# An antibody Fv against a RelE/ParE family toxin

## The starting design and its site

The starting design was an antibody Fv directed at a type II toxin-antitoxin system RelE/ParE family toxin from Methanosarcinales. Residues are numbered sequentially along each chain, not by an antibody convention.

Target sequence: MSFDVLVLPELFDRIPSELKQHIKSAIKELNDPFPGSGGNKKEIKGAGKVSYRLRVGNFRIFYNVDKDEKKVYVFDILTAEQAHKKYGRL

Starting design: VH: EVQLVESGGGLVQPGGSLRLSCAASGFTFSDRWMNWVRQAPGKGLEWVGQIWYYLNSYTTHYAESVKGRFTISRDDSKNSLYLQMNSLKTEDTAVYYCARAYLGRTISIDYWGQGTTVTVSS VL: DIVMTQTPLSLSVTPGQPASISCKSSQSVLFKGRGNALNWVLQKPGQSPQRLIYEASNRASGVPDRFSGSGSGTDFTLKISRVEAEDVGVYYCMQSKRLPTFGQGTKLEIK

Here is the predicted structure of the unmutated complex.
């Protein structure tokens, strides 16, 4: 079962150019968006909305999943430090 | 500056084939879905089809009116979008626009080329 | 398969007066939690189309604040608070929840 991955275009503008291809390659894993045994993908429960996080080295990629439309929406790409400041302990 | 420049339009007989190109510049072409939209003389806009990007395995979608006859492709290394049109009909006569998608909270078209004219006539 | 119906198909407006265009979709274009996939496009005479409004109510960059979009689900409205000469053209609504489809267009003229 394969999901279509959509990324807010602004998020790519802030990634250092030498890291963009690594991050883009990792985002392709979100065609299978749900957590498995490996721990790279994690469900994040917060006030009123279920989100997910993909860990890629020092980066955290935050996304929502629409199961009915089979779509994944990446809404944030942050370093671990930035993610902690913005979303708290994850 | 964003630019989309269509080419390859012309006069063709019914049943013939034509290949349109769209050269993109001024943005990261590989990060965008791309569309073809057409406008018959004196008529409104009609979406023709769409090609997604590398994160979606370059999946294509088509309007029912062109499905099976038209093929959209792209070459990210050349910043180019293509439309292969086969089994052309007089109803395919139109200005064809290359159009860039914006992948926001919902999808929109945020930039349009100048168009290239296809005339299908005996 | 979503049919977009615009009314009216033609408007003739005195400069400085308001204008209103209705767009109705045959199915809801609302993504719950993300918003309405409803867009307004303007094609000025002799020009390519240009994005006017996206997500039902967000103005594209460079679009004057006299343009506003509203509505949700299946019923949408574009309003121009005071029509100016440069607003002449054909206005299309377009949904992008499914395979994109356009309304028939509304031609706006100055009288």
């Amino acid at each position: 079962m394969s999901f279509d991955v959509l990324v807010l275009p602004e998020l790519f503008d802030r990634i250092p150019s030498e890291l963009k291809q690594h991050i883009k390659s990792a985002i392709k894993e979100l065609n299978d968006p749900f957590p498995g045994s490996g721990g790279n993908k994690k469900e994040i429960k917060g006030a009123g909305k279920v989100s997910y996080r993909l860990r890629v080295g020092n980066f955290r990629i935050f996304y929502n999943v629409d199961k009915d439309e089979k779509k994944v929406y990446v809404f944030d790409i942050l370093t671990a430090e930035q993610a902690h400041k913005k979303y708290g302990r994850l | 500056e964003v630019q989309l420049v269509e080419s390859g339009g012309g006069l063709v007989q019914p049943g013939g084939s034509l290949r349109l190109s769209c050269a993109a510049s001024g943005f990261t072409f590989s990060d965008r879905w791309m569309n073809w939209v057409r406008q018959a003389p004196g008529k409104g806009l009609e979406w023709v089809g769409q090609i997604w990007y590398y994160l979606n395995s370059y999946t294509t979608h088509y309007a029912e009116s062109v499905k099976g006859r038209f093929t959209i492709s792209r070459d990210d290394s050349k910043n180019s979008l293509y439309l292969q049109m086969n089994s052309l009909k007089t109803e395919d006569t139109a200005v064809y626009y290359c159009a860039r998608a914006y992948l926001g909270r919902t999808i929109s078209i945020d930039y349009w080329g100048q168009g290239t004219t296809v005339t299908v006539s005996s | 398969d979503i049919v977009m119906t615009q009314t009216p198909l033609s408007l003739s407006v005195t400069p400085g007066q308001p204008a209103s265009i209705s767009c109705k979709s045959s199915q809801s274009v609302l993504f719950k939690g993300r918003g309405n996939a409803l867009n307004w496009v303007l094609q000025k005479p002799g020009q390519s189309p240009q994005r006017l409004i996206y997500e039902a109510s967000n103005r594209a960059s460079g679009v004057p604040d006299r343009f506003s979009g509203s509505g949700s689900g299946t019923d949408f409205t574009l309003k121009i608070s005071r029509v100016e000469a440069e607003d002449v053209g054909v206005y299309y609504c377009m949904q992008s929840k499914r395979l994109p489809t356009f309304g028939q267009g509304t031609k706006l003229e100055i009288k």

All structures were computed, so every effect on binding is a prediction rather than a measurement.

The heavy CDR-H2 loop lay against a target strand, where heavy Y53 hydrogen-bonded to the backbone of V5 and V7, and heavy N56 to that of V5. Heavy L55 sat between these valines and the target's helical I27 and K28. Target K24 met heavy Y54 and formed a salt bridge with heavy D31. Heavy W52 rested on target D4, and heavy W33 and I107 on target L6. Light R34 leaned on target Y73, while target E69 touched light F31 and paired with light R98.

## The light-chain contacts and the CDR-H2 loop

The first variant carried light R34F and was predicted to be a looser binder than the starting design. The arginine had lain against target Y73, but with phenylalanine the complex could not be placed reliably, leaving the cause uncertain. The starting design remained the current lead.

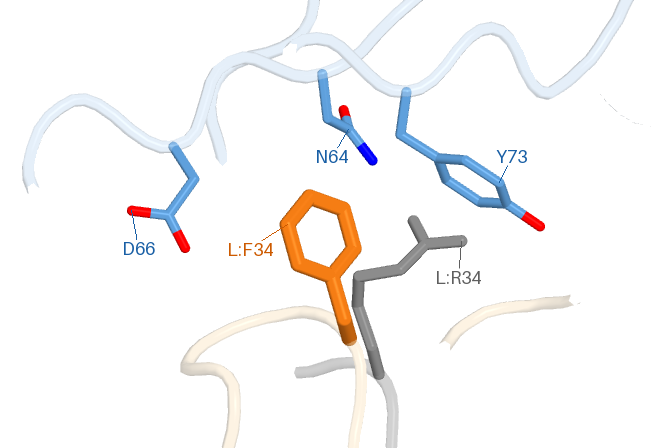
Light R34F is shown with the old side chain in gray, the new one in orange, and target N64, D66 and Y73 in blue. These views use one predicted model apiece and draw its polar contacts as dashes; only those that persist from model to model count as bonds in the text.

In simulations of the complex, the variant combining heavy N56T and G104A was predicted to bind less favorably than the current lead. Heavy N56 had hydrogen-bonded to the target V5 backbone, and heavy G104 had grazed target L8. Threonine may lack the reach for that bond, but no dependable structure emerged, and neither substitution could be blamed alone.

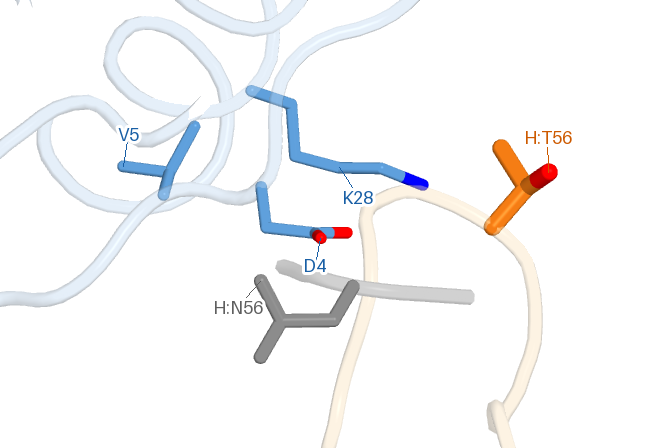
Heavy N56T is overlaid on the earlier pose beside target D4, V5 and K28.

In the light R98F variant, the Fv's predicted hold on the target was weaker. Phenylalanine could not reproduce the arginine's salt bridge with target E69, but the binding mode was unresolved, so the cost might have come from either the lost charge or the added ring.

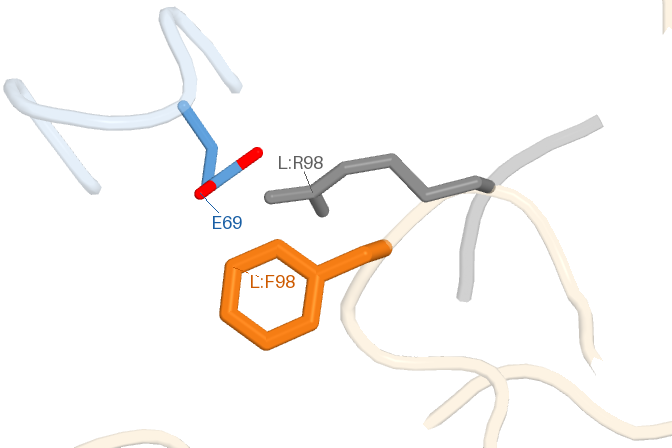
Light R98F is shown with target E69.

With heavy Y54I and L55M together, the computed association was weaker than in the current lead. The tyrosine had touched target K24, and the leucine had nestled among target V5, V7, I27 and K28. The model gave no trustworthy placement for the replacements, and their effects could not be separated.

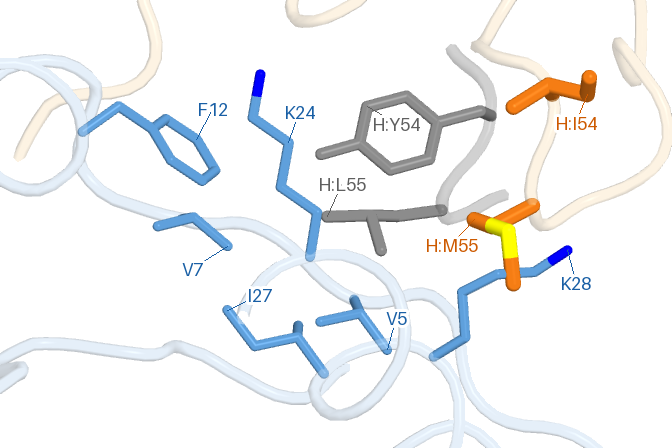
Heavy Y54I and L55M are overlaid on the earlier pose near target V5, V7, K24, I27 and K28.

## Around target D4 and L6

Heavy W52K was evaluated next and gave a far tighter predicted binder than the current lead. Tryptophan had merely rested against target D4, whereas lysine kept the contact and added a salt bridge, suggesting that this carboxylate preferred a positive partner. Heavy N56 also gained contact with target D4, and heavy L103 with target L6. This variant became the current lead.

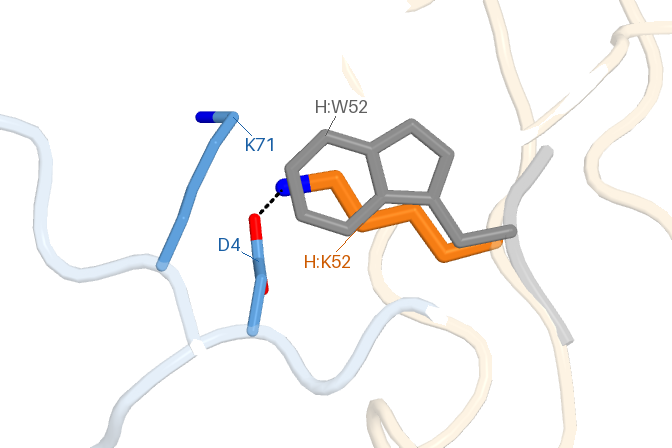
Heavy W52K is shown with target D4 and K71.

In simulations, the variant with heavy W33Y and S57D was predicted to bind more favorably than the current lead. The smaller tyrosine only brushed target D4 and L6, which the tryptophan had covered. Heavy D57 formed a salt bridge with target K28, where serine had made no lasting contact. That charge pair plausibly explained the gain, although it was not tested alone. Both substitutions were carried forward.

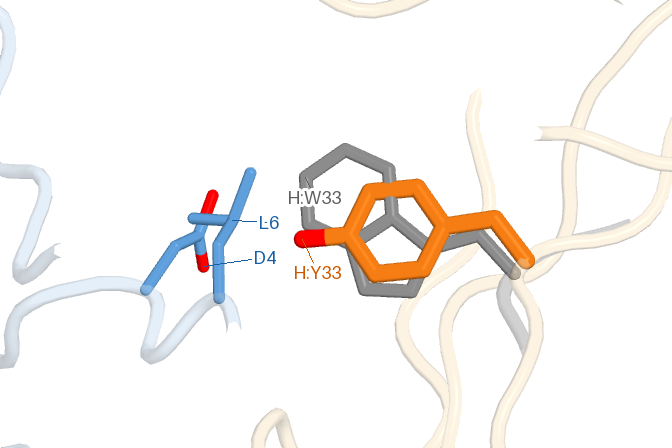
Heavy W33Y is shown with target D4 and L6.

## The loops along the target's strand and helices

In the heavy Y102P variant, the modeled hold on the target was far weaker. This CDR-H3 tyrosine had lain across target P9 and E10 and hydrogen-bonded to the latter, while proline made no persistent contact. The Fv shifted, forming some new contacts but breaking the salt bridge between heavy D31 and target K24. Proline may have distorted the loop besides removing the aromatic ring and hydroxyl.

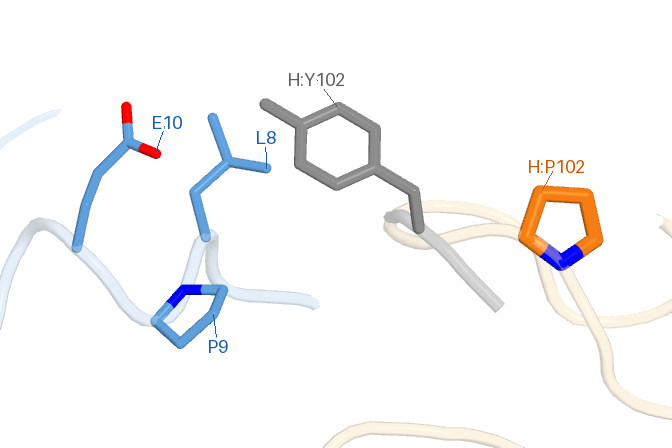
Heavy Y102P is shown with target L8, P9 and E10.

With heavy N56M, the predicted association was much weaker than in the current lead. Asparagine had touched target D4 and V5 and bonded to the V5 backbone, whereas the variant had no well-defined binding mode. Methionine lacks a side-chain amide, so loss of that hydrogen bond was a likely cause, consistent with the earlier threonine variant.

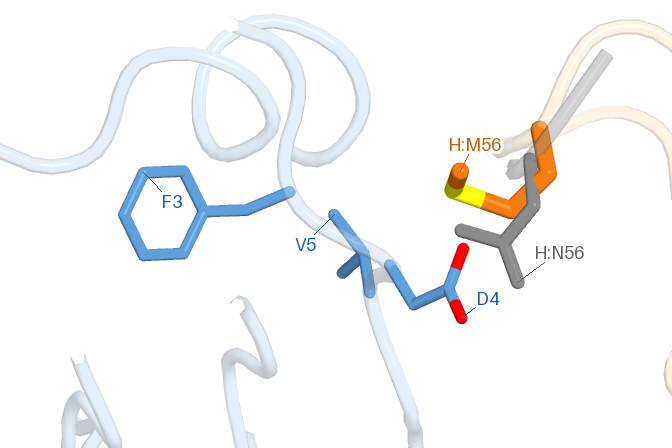
Heavy N56M is shown with target F3, D4 and V5.

The heavy L103Y substitution produced a binder expected to be looser than the current lead. Leucine and tyrosine both met target L6 from CDR-H3, so the contacts did not explain the difference.

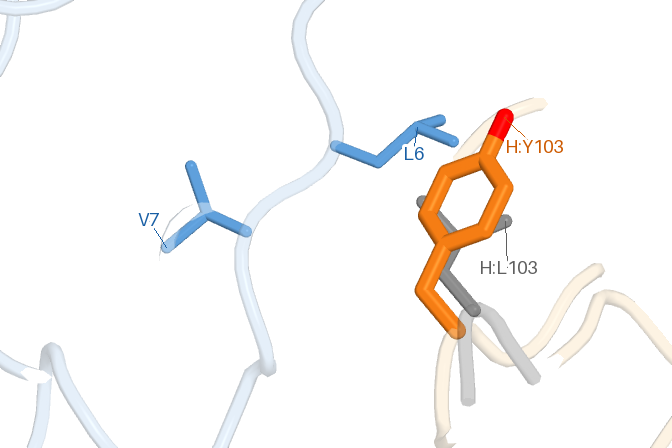
Heavy L103Y is shown with target L6 and V7.

In the simulated complex, the variant pairing heavy L55V with light R34F was predicted to bind far less favorably than the current lead. Valine kept target V5 and K28 and gained a backbone hydrogen bond to target N31, but no longer reached I27. Heavy N56 lost its bond to target V5, and both it and heavy K52 lost packing against target D4. Light F34 spread from target Y73 onto N64, V65, D66 and K71. Disruption of CDR-H2 may have outweighed this wider contact, although light R34F had also been unfavorable alone in the starting design.

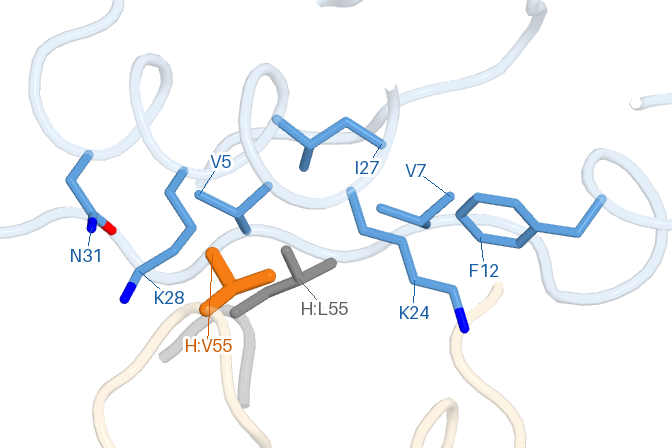
Heavy L55V is shown with target V5, I27, K28 and N31 among its surroundings.

In the heavy L103V variant, the Fv's computed grip was much weaker. Valine retained target L6 and added Y73, and heavy Y33 closed onto L6, but light R34 came near the like-charged target K49. Repulsion may have contributed, though the contacts did not clearly account for so large a loss.

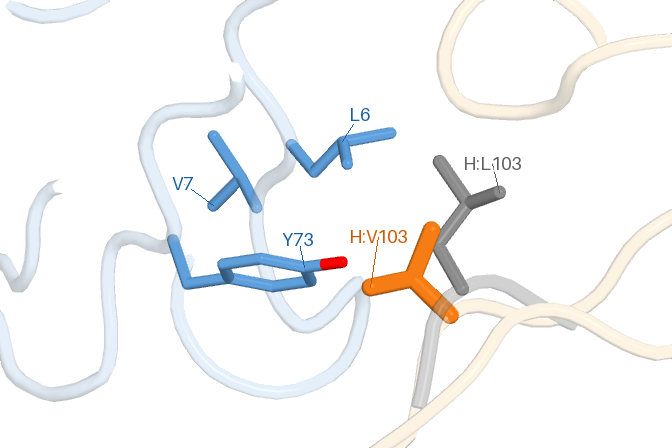
Heavy L103V is shown with target L6, V7 and Y73.

With heavy L55Y, the modeled interaction was far weaker than in the current lead. Tyrosine reached target V7 and K24 in addition to leucine's partners, V5, I27 and K28. However, heavy N56 again lost its backbone bond, and heavy K52 its packing against target D4. The larger side chain probably won its contacts by disturbing the loop's fit along the strand.

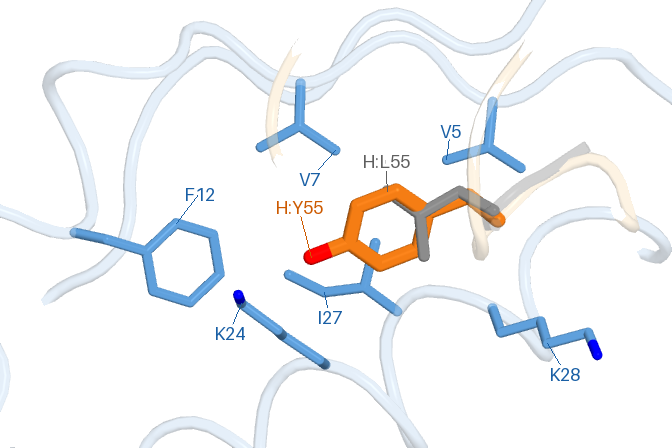
Heavy L55Y is shown with target V5, V7, F12, K24, I27 and K28.

The next substitution, heavy Y54F, yielded a tighter predicted binder than the current lead. Without its hydroxyl, the ring lay against target K28 instead of K24, and heavy D31 gained a salt bridge with target K20. The less polar ring may have suited the aliphatic stem of K28. This variant became the current lead.

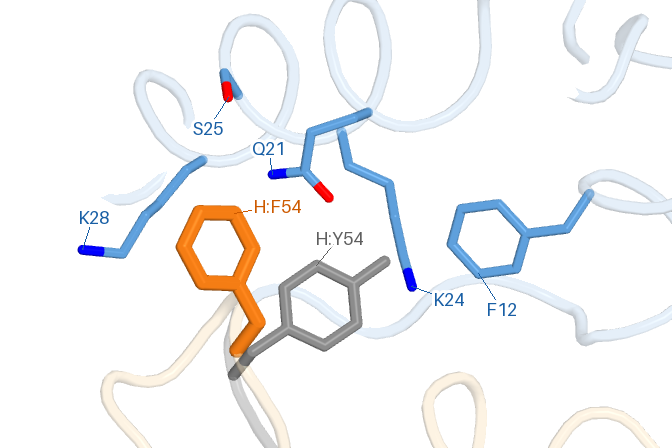
Heavy Y54F is shown with target F12, Q21, K24, S25 and K28.

In simulations, the heavy L55W variant was computed to bind much less favorably than the current lead. Tryptophan kept target K24 and I27 but traded V5 and K28 for V7 and F12. Heavy Y53 lost its bond to target V5, heavy F54 left target K28, and heavy D31 parted from target K20. New light-chain contacts with target E69 and K71 did not compensate, and the indole was probably too bulky for the site.

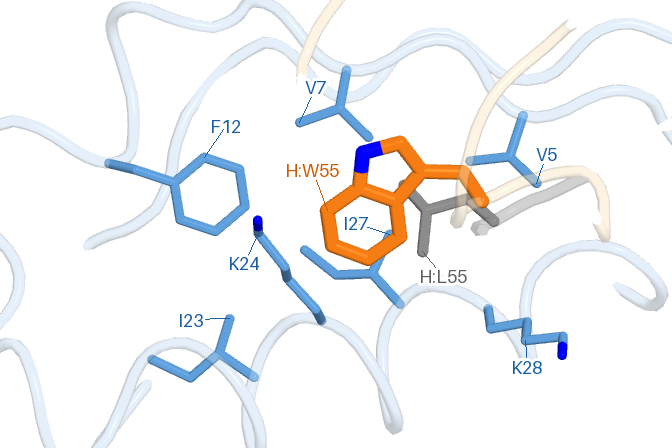
Heavy L55W is shown with target V5, V7, F12, I23, K24, I27 and K28.

## The light chain at target Y73 and E69

In the light R34W variant, the predicted hold on the target was weaker. Tryptophan kept target Y73 and added N64, V65 and D66, but heavy D31 lost target K20 and heavy F54 lost target K28. Broader light-chain contact seemed to come at the heavy chain's expense.

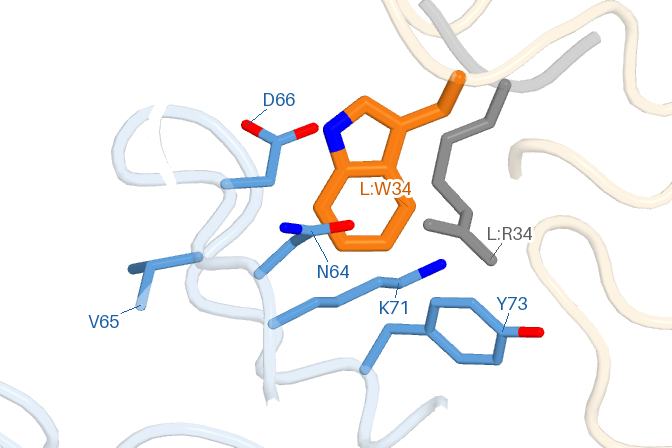
Light R34W is shown with target N64, V65, D66, K71 and Y73.

With light R98T, the computed association was about as strong as in the current lead. Threonine gave up the salt bridge with target E69 and found no stable partner, suggesting that the bridge contributed little and that the earlier phenylalanine penalty had another source. The substitution was not carried forward.

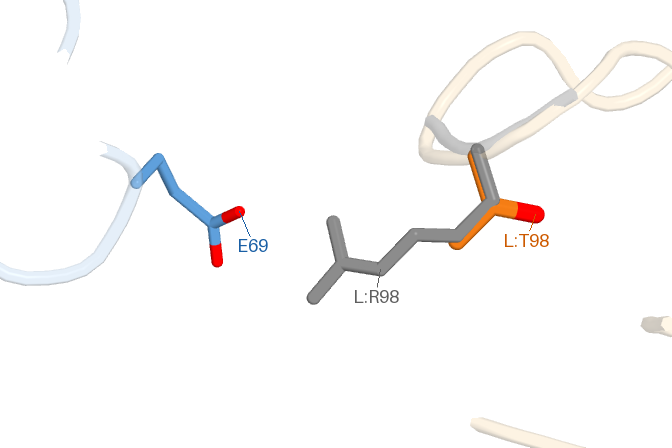
Light R98T is shown with target E69.

## What the target wants from a binder

The best design overall carried heavy W33Y, W52K, Y54F and S57D, and was predicted to bind far more tightly than the starting design.

Final design: VH: EVQLVESGGGLVQPGGSLRLSCAASGFTFSDRYMNWVRQAPGKGLEWVGQIKYFLNDYTTHYAESVKGRFTISRDDSKNSLYLQMNSLKTEDTAVYYCARAYLGRTISIDYWGQGTTVTVSS VL: DIVMTQTPLSLSVTPGQPASISCKSSQSVLFKGRGNALNWVLQKPGQSPQRLIYEASNRASGVPDRFSGSGSGTDFTLKISRVEAEDVGVYYCMQSKRLPTFGQGTKLEIK

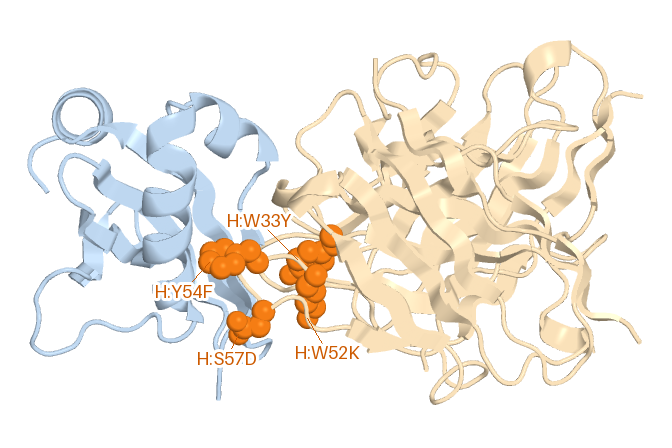
The final complex is shown with the target in pale blue, the binder in pale orange, and side chains that differ from the start as orange spheres.

The predictions favored a CDR-H2 loop fastened to the target's V5 and V7 backbone by heavy Y53 and N56 and flanked by complementary charges: lysine at heavy 52 for target D4, aspartate at heavy 31 for target K20 and K24, and probably aspartate at heavy 57 for target K28. They preferred phenylalanine at heavy 54, leucine at heavy 55 between strand and helix, tyrosine at heavy 102 over target P9 and E10, and leucine at heavy 103 against target L6.

They disfavored resizing either leucine, replacing the heavy N56 amide, introducing proline at heavy 102, and placing aromatic rings at light 34 or 98, although light 98 tolerated threonine. In these models, touching more of the target did not pay when the backbone hydrogen bonds were lost.